The chemical problem at this site is how to cover a largely helical surface on which oily side chains lie next to small polar groups, aromatic rings and charges. A binder has to fit the nonpolar parts while leaving the polar ones with suitable partners. The target is an Rrf2 family protein from Mesorhizobium. No experiment stands behind the structures or outcomes described here; both are computed predictions.

The target sequence is: MKRNSRLSASLHALVHMAQVPDQPMTSEEIAGWLHTNPVVVRRMVAGLREAGILSAARGHGGGWTLARPATSISLADVATALEESFLSINTQPENPSCLVERSVNRHLDGFRLEVEQLLAAKLARVTLADIATECGEGIAAYKENRHAV

The starting design, a 93-residue minibinder, is: EELTEEERERRRRRRERNKAILDSVAEAIRKKLKRNGFTKNQIDSIINDALDDDDDDDEDDDEADKRLHFLIFELFFFTYLAVLLFRSLLAQQ

A model of the two together, with the target as the first chain:
């Protein structure tokens, strides 16, 4: 679950950049925006740069932008660049002598592989632009209610 | 300096308001997932995964707003993934 939090935080930042593609963000702005420390952000950005997802903005101020259109960056690309998984299912038994637990875990191993393969195939077709559209509607509804009281 | 009593009360009201917003979004998502055939245990797991973050009583308004924004994003993101996977499994039949 904590690994998924890092992946979703990275996706959150990338989706934000997809919504304002002409406005570079510094590592400090990303860190403040995500409420995390700059060391974590620097490692995240380095991985994404190496994968060709982020590029350094040239000229005054610097910062980071998407290296290619949000419609060309899949969620699978991001997960690969960060060496993260969208789904983590722990099938190791807590009590290995328990017959019921061992039987359940063997079936879950086969199911886990099928789910991971299906998810990877689907995530290769889902782009940052798709997520930006889906999440933007929810965030807009939040912003409309923000000034209540 | 240390927070005044007025500032502590203001931050408490903000936290209560933010929790109400999250509960409202989560409830709408629970209804969407139930309509898509998810069980209560599955829905609880999805919501808990999205909201696995600690409150910070000392956060200022800007930090609280960014954290609320992030949690709303996670609620929608994990819901999107769950529905995508569920529909893909149904299509395999």
């Amino acid at each position: 679950m904590k690994r998924n939090s890092r992946l979703s935080a990275s996706l959150h930042a990338l989706v934000h950049m997809a919504q304002v593609p002409d406005q570079p963000m510094t590592s400090e702005e990303i860190a403040g925006w995500l409420h995390t420390n700059p060391v974590v952000v620097r490692r995240m950005v380095a991985g994404l740069r190496e994968a060709g997802i982020l590029s350094a903005a040239r000229g005054h101020g610097g910062g980071w932008t998407l290296a290619r259109p949000a419609t060309s960056i899949s969620l699978a690309d991001v997960a690969t660049a960060l060496e993260e998984s969208f789904l983590s299912i722990n099938t190791q038994p807590e009590n290995p002598s328990c017959l019921v637990e061992r039987s359940v875990n063997r079936h879950l191993d086969g199911f886990r592989l099928e789910v991971e393969q299906l998810l990877a195939a689907k995530l290769a077709r889902v782009t940052l632009a798709d997520i930006a559209t889906e999440c933007g509607e929810g965030i807009a509804a939040y912003k409309e209610n923000r000034h209540a009281v | 300096e240390e927070l005044t009593e007025e500032e502590r009360e203001r931050r408490r009201r903000r936290r209560e308001r933010n929790k109400a917003i999250l509960d409202s979004v989560a409830e709408a998502i629970r209804k969407k997932l139930k309509r898509n055939g998810f069980t209560k245990n599955q829905i609880d797991s999805i919501i808990n995964d999205a909201l696995d973050d600690d409150d910070d009583d000392d956060e200022d308004d800007d930090e609280a707003d960014k954290r609320l924004h992030f949690l709303i994003f996670e609620l929608f993101f994990f819901t999107y993934l769950a529905v995508l996977l569920f529909r893909s499994l149904l299509a395999q039949q």

At the outset the binder meets the target through its third helix. Each candidate carries one or more replacements in the binder and is compared with the parent sequence, meaning the best design so far.

Could changing glutamate 59 to aspartate and isoleucine 72 to asparagine weaken the interaction with the target? Yes, it is predicted to, and the parent sequence stays. Binder Glu59 sits in a loop with no lasting target contact, while Ile72, on the third helix, rests against target Tyr142. The candidate cannot be placed reliably on the target. Putting a polar amide where a hydrocarbon met a ring is the likelier cause, though the replacements are not tested separately.

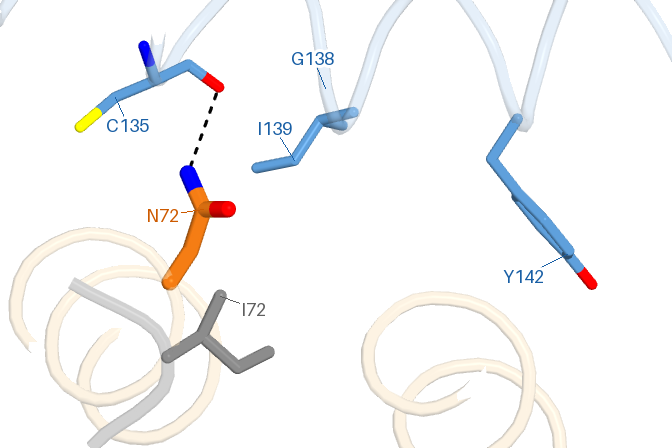
Isoleucine 72 to asparagine near target Cys135, Gly138, Ile139 and Tyr142, with the old side chain gray, the new one orange and the target's residues blue. Throughout, dashed lines are the polar contacts of just the one model drawn; the description keeps to bonds found in a majority of the models.

Is glutamate 74 to arginine a help, a hindrance, or neither for binding the target? A predicted help, and this candidate becomes the parent sequence. On the third helix, Glu74 hydrogen bonds to target Ser8. Arg74 lies against that serine and bonds to target Ser5 instead, while binder Phe73 gains contact with target Ile139. Arginine's length plausibly lets it cover one serine while offering its polar tip to the other.

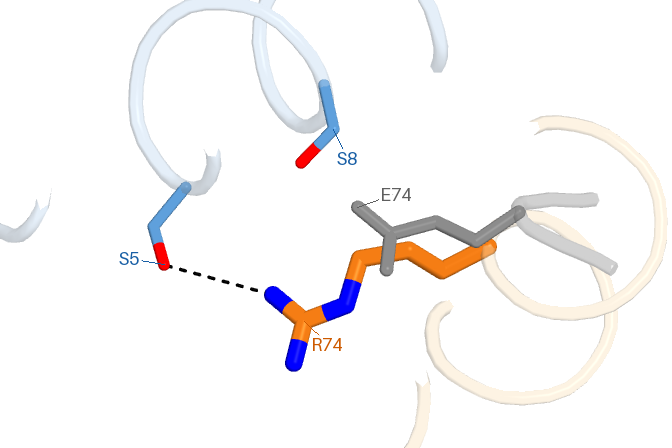
Glutamate 74 to arginine, shown with target Ser5 and Ser8.

Is the leucine 22 to tyrosine candidate predicted to bind the target more strongly? No, it appears to bind far more weakly and is dropped. Leu22 belongs to the binder's first helix and has no regular contact with the target, yet with tyrosine there, no dependable complex emerges. The contacts do not explain this, although a larger, more polar side chain might disturb the binder's own fold.

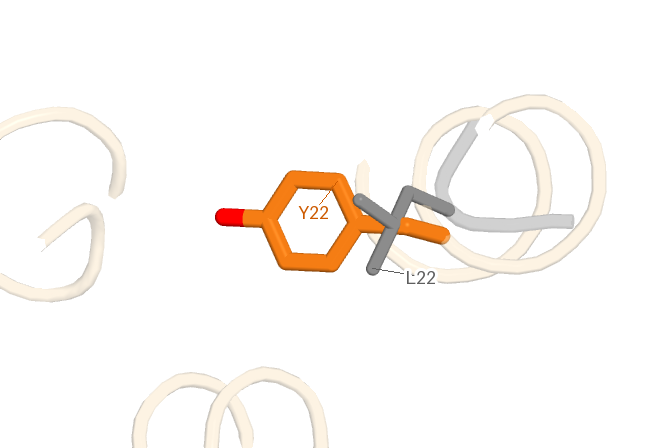
Leucine 22 to tyrosine, with no target residue near enough to draw.

Could phenylalanine 70 to methionine weaken the interaction? Yes, the prediction is that it does, so phenylalanine stays. Its ring, on the third helix, covers target Ala9 and His12, whereas methionine reaches only His12. Binder Glu63 also loses contact with target His35, and binder Phe77 with target Phe86. A flexible chain seems to cover this patch less well than a broad, flat ring.

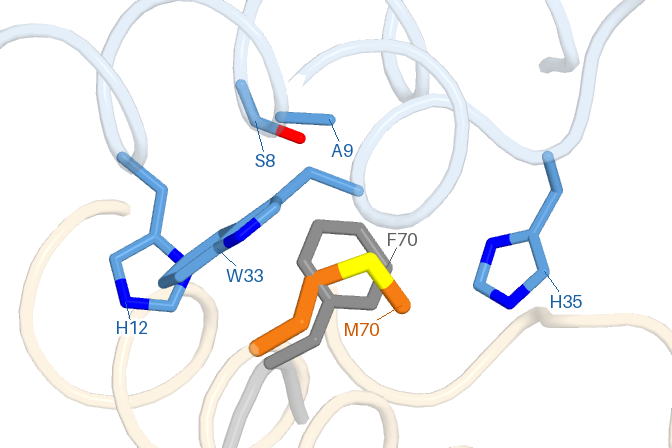
Phenylalanine 70 to methionine, shown with target Ser8, Ala9, His12, Trp33 and His35.

What is the verdict on aspartate 57 to glutamate together with phenylalanine 70 to tyrosine: help, hindrance, or neither? A help in the computed comparison, and both are carried forward. Binder position 57 is in a loop and makes no consistent target contact with either acid. Tyr70 preserves the ring's contacts with target Ala9 and His12 and adds a hydrogen bond to target Ser8. That bond is an appealing explanation, but the improvement belongs to the pair.

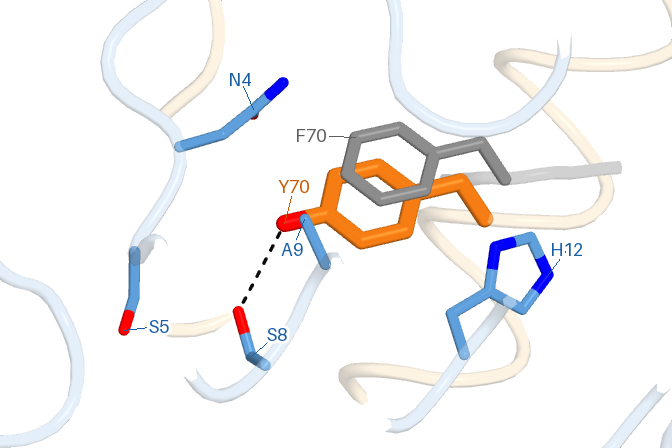
Phenylalanine 70 to tyrosine, shown with target Asn4, Ser5, Ser8, Ala9 and His12.

Is the asparagine 41 to alanine candidate expected to bind more strongly? No, it appears comparable, and the parent sequence is retained. Neither side chain at this position on the binder's second helix engages the target persistently, so removing the amide has little to alter at the interface.

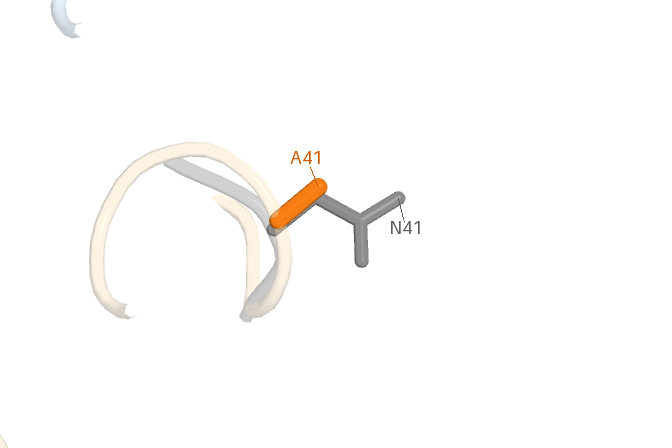
Asparagine 41 to alanine, with no target residue within drawing range.

Could tyrosine 80 to arginine weaken the interaction? Yes, weaker binding is predicted, and it is not kept. Tyr80, on the third helix, lies against target Val126, Ile131 and Glu134. Arginine still meets the first two and forms a salt bridge with Glu134, but the binder shifts. Its Lys66 gains contact with target Trp33, and its His69 with target His16 and Gln19. Meanwhile binder Tyr70 loses target Ser8 and Ala9, and binder Ile72 leaves target Tyr142. The new charge pair apparently does not repay those losses.

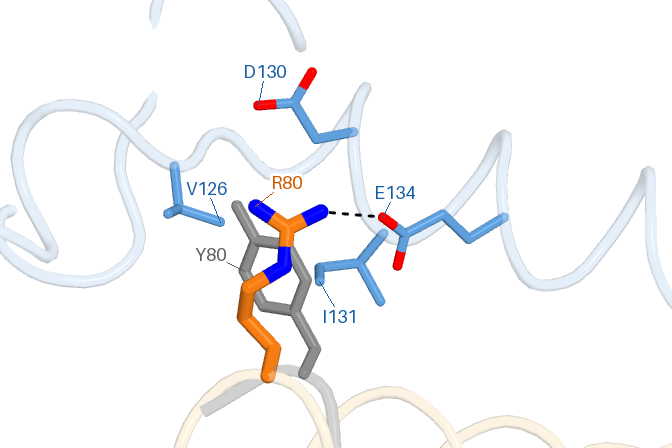
Tyrosine 80 to arginine, shown with target Val126, Asp130, Ile131 and Glu134.

Would tyrosine 80 to histidine help binding, hinder it, or do neither? It is predicted to hinder, so tyrosine remains. The smaller ring keeps the same target neighbors and adds a hydrogen bond to Glu134. Again the binder moves, gaining contacts with target Trp33, Gly138 and Tyr142, while its Tyr70 loses target Ser8 and Ala9 and its Asp65 loses a salt bridge to target Arg146. Both replacements at position 80 suggest that tyrosine's fit matters more than a polar bond to Glu134.

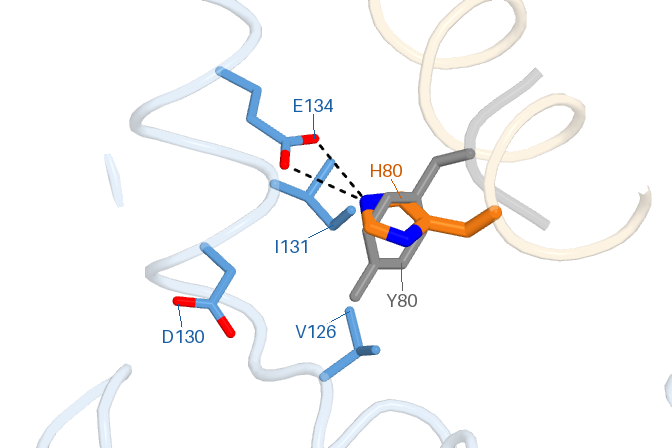
Tyrosine 80 to histidine, shown with target Val126, Asp130, Ile131 and Glu134.

Is the aspartate 49 to threonine candidate predicted to bind more strongly? No, it looks about the same and is not adopted. Asp49, on the second helix, has no stable target partner in the parent sequence, and threonine only grazes target Asn4. Binder Leu84, Leu85 and Ser88 lose their contacts with target Lys122, Val115 and Leu118, respectively. Why these losses cost so little is unclear.

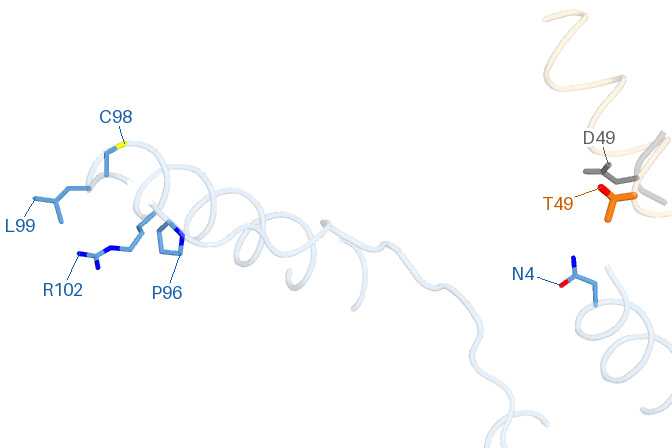
Aspartate 49 to threonine, shown with target Asn4, Pro96, Cys98, Leu99 and Arg102.

Could phenylalanine 73 to proline weaken the interaction? Yes, severely according to the prediction, and it is discarded. Phe73 reaches from the third helix into a mostly nonpolar pocket lined by target Leu11, His12, Val15, Ile131, Cys135 and Ile139. With proline, no credible bound arrangement is found. Proline cannot fill that space and lacks the backbone hydrogen that helps hold a helix together, so both packing and shape probably suffer.

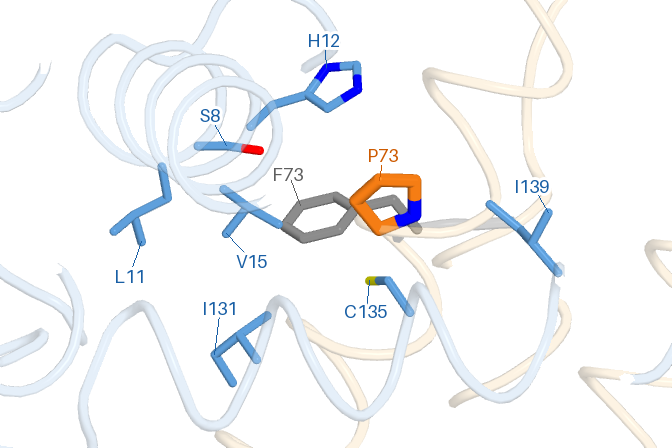
Phenylalanine 73 to proline, shown with target Ser8, Leu11, His12, Val15, Ile131, Cys135 and Ile139.

Taken together, are aspartate 49 to isoleucine, tyrosine 70 to methionine and phenylalanine 78 to methionine a help, a hindrance, or neither? A large predicted hindrance, and none is kept. In the parent sequence, Asp49 has no regular target contact, Phe78 on the third helix just brushes target Ser8, and Tyr70 bonds to that serine while covering target Ala9 and His12. The candidate's placement is uncertain. Methionine has already fared worse than a ring at position 70, but the other replacements may contribute.

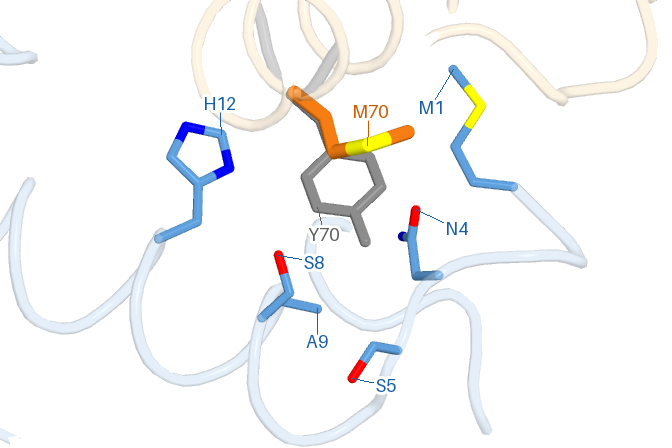
Tyrosine 70 to methionine, shown with target Met1, Asn4, Ser5, Ser8, Ala9 and His12.

Is a candidate combining arginine 67 to glutamine, leucine 81 to glutamate and leucine 85 to isoleucine expected to bind more strongly? No, it appears far weaker and is set aside. All three sit on the third helix, where Arg67 skims target His35, Leu81 lightly meets target Leu123, and Leu85 rests on target Val115. No trustworthy complex results. A carboxylate in oily surroundings could be costly, as could isoleucine's branching close to the helix backbone, but their effects cannot be separated.

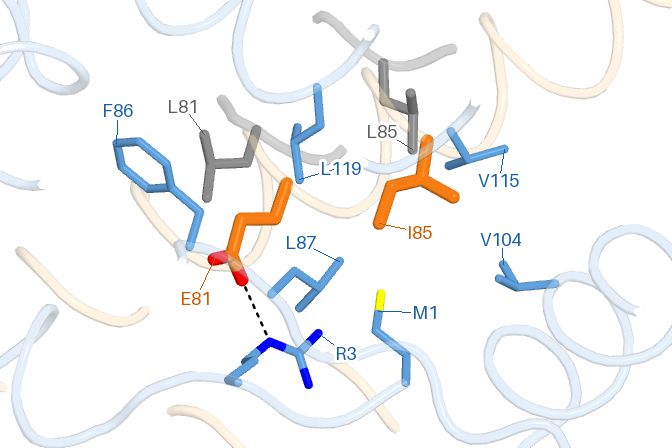
Leucine 85 to isoleucine and leucine 81 to glutamate, shown with target Met1, Arg3, Phe86, Leu87, Val104, Val115 and Leu119.

Could aspartate 49 to glycine with histidine 69 to phenylalanine weaken the interaction? Yes, the predicted loss is large, and the parent sequence stands. Asp49 holds no lasting target contact, but His69, on the third helix, hydrogen bonds to target His12 and nestles against Trp33, Ile139 and Tyr142 of the target. The candidate has no well-defined position on the target. Phenylalanine cannot make that hydrogen bond, and glycine may loosen the second helix, so either could be responsible.

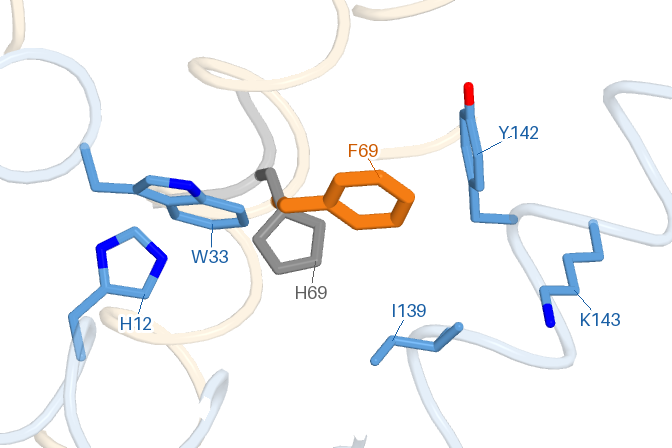
Histidine 69 to phenylalanine, shown with target His12, Trp33, Ile139, Tyr142 and Lys143.

Does phenylalanine 77 to leucine help, hinder, or do neither? It is predicted to help and enters the parent sequence. On the third helix, Phe77 contacts target Ser8, Leu11 and Ile131; leucine gives up Leu11 and keeps the others. The binder shifts, bringing its Leu81 onto target Phe86, its Leu89 onto target Val115, and its Leu85 from Val115 to target Leu119. Binder Tyr80 loses target Val126 and Ile131. The smaller side chain may allow the far end of the helix to settle more favorably.

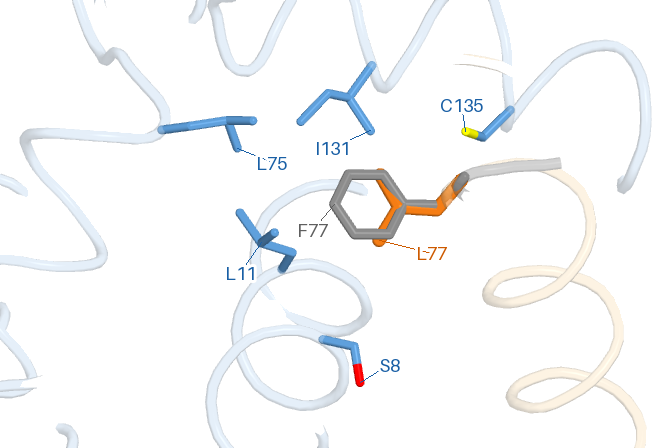
Phenylalanine 77 to leucine, shown with target Ser8, Leu11, Leu75, Ile131 and Cys135.

Is the candidate with arginine 14 to asparagine, lysine 66 to phenylalanine and serine 88 to alanine predicted to bind more strongly? Yes, it appears to, and all three are kept. Position 14, on the first helix, has no sustained target contact before or after. On the third helix, Lys66 only brushes target His12, Gly32, Trp33 and His35, whereas Phe66 sits against the His12 and Trp33 rings. Ser88 grazes target Leu118 and Lys122, while Ala88 settles against Lys122. Ring packing and alanine's preference for helices could both help, but no replacement can be credited alone.

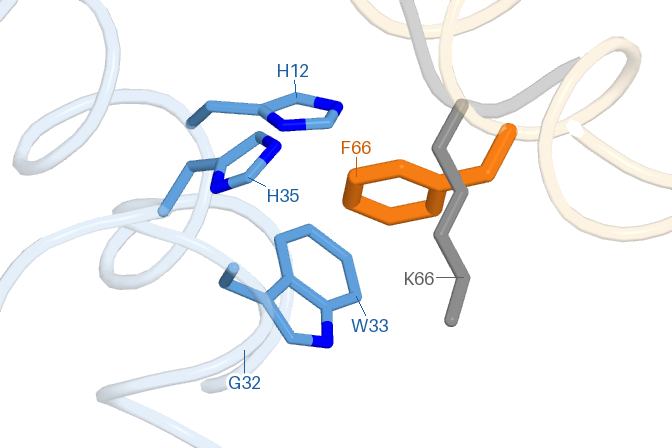
Lysine 66 to phenylalanine, shown with target His12, Gly32, Trp33 and His35.

This candidate is the best design overall, predicted to bind far better than the starting design and with a confidently modelled interface. Its sequence is: EELTEEERERRRRNRERNKAILDSVAEAIRKKLKRNGFTKNQIDSIINDALDDDDDEDEDDDEADFRLHYLIFRLFLFTYLAVLLFRALLAQQ

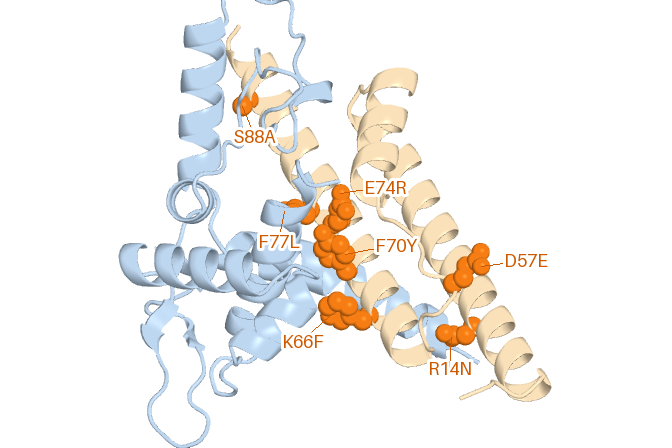
The whole final complex, with the target pale blue, the binder pale orange and side chains that differ from the start as orange spheres.

For this target, the predictions favor a long helix that pairs nonpolar packing with a few well-placed polar groups. Binder Phe73 fills the pocket around target Leu11, Val15 and Ile131, flanked by binder Ile72 and Phe76, with leucine preferred to phenylalanine at 77. Around target Ser5, Ser8 and His12, the favored binder side chains combine packing with hydrogen bonding ability: His69, Tyr70 and Arg74. Binder Phe66 meets target Trp33 and Ala88 meets target Lys122, although these are supported only as part of a group. Binder leucines 81, 84, 85 and 89 cover the stretch around target Leu75, Leu119 and Lys122, while binder Asp49 and Asp65 pair with target Arg102 and Arg146 in the final model.

The predictions argue against proline at binder position 73, methionine at 70, arginine or histidine in place of Tyr80, and tyrosine at 22, even though that position lies away from the target. More tentatively, since they appear only in combinations, they discourage polar side chains at 72 and 81 and the loss of histidine's hydrogen bond at 69.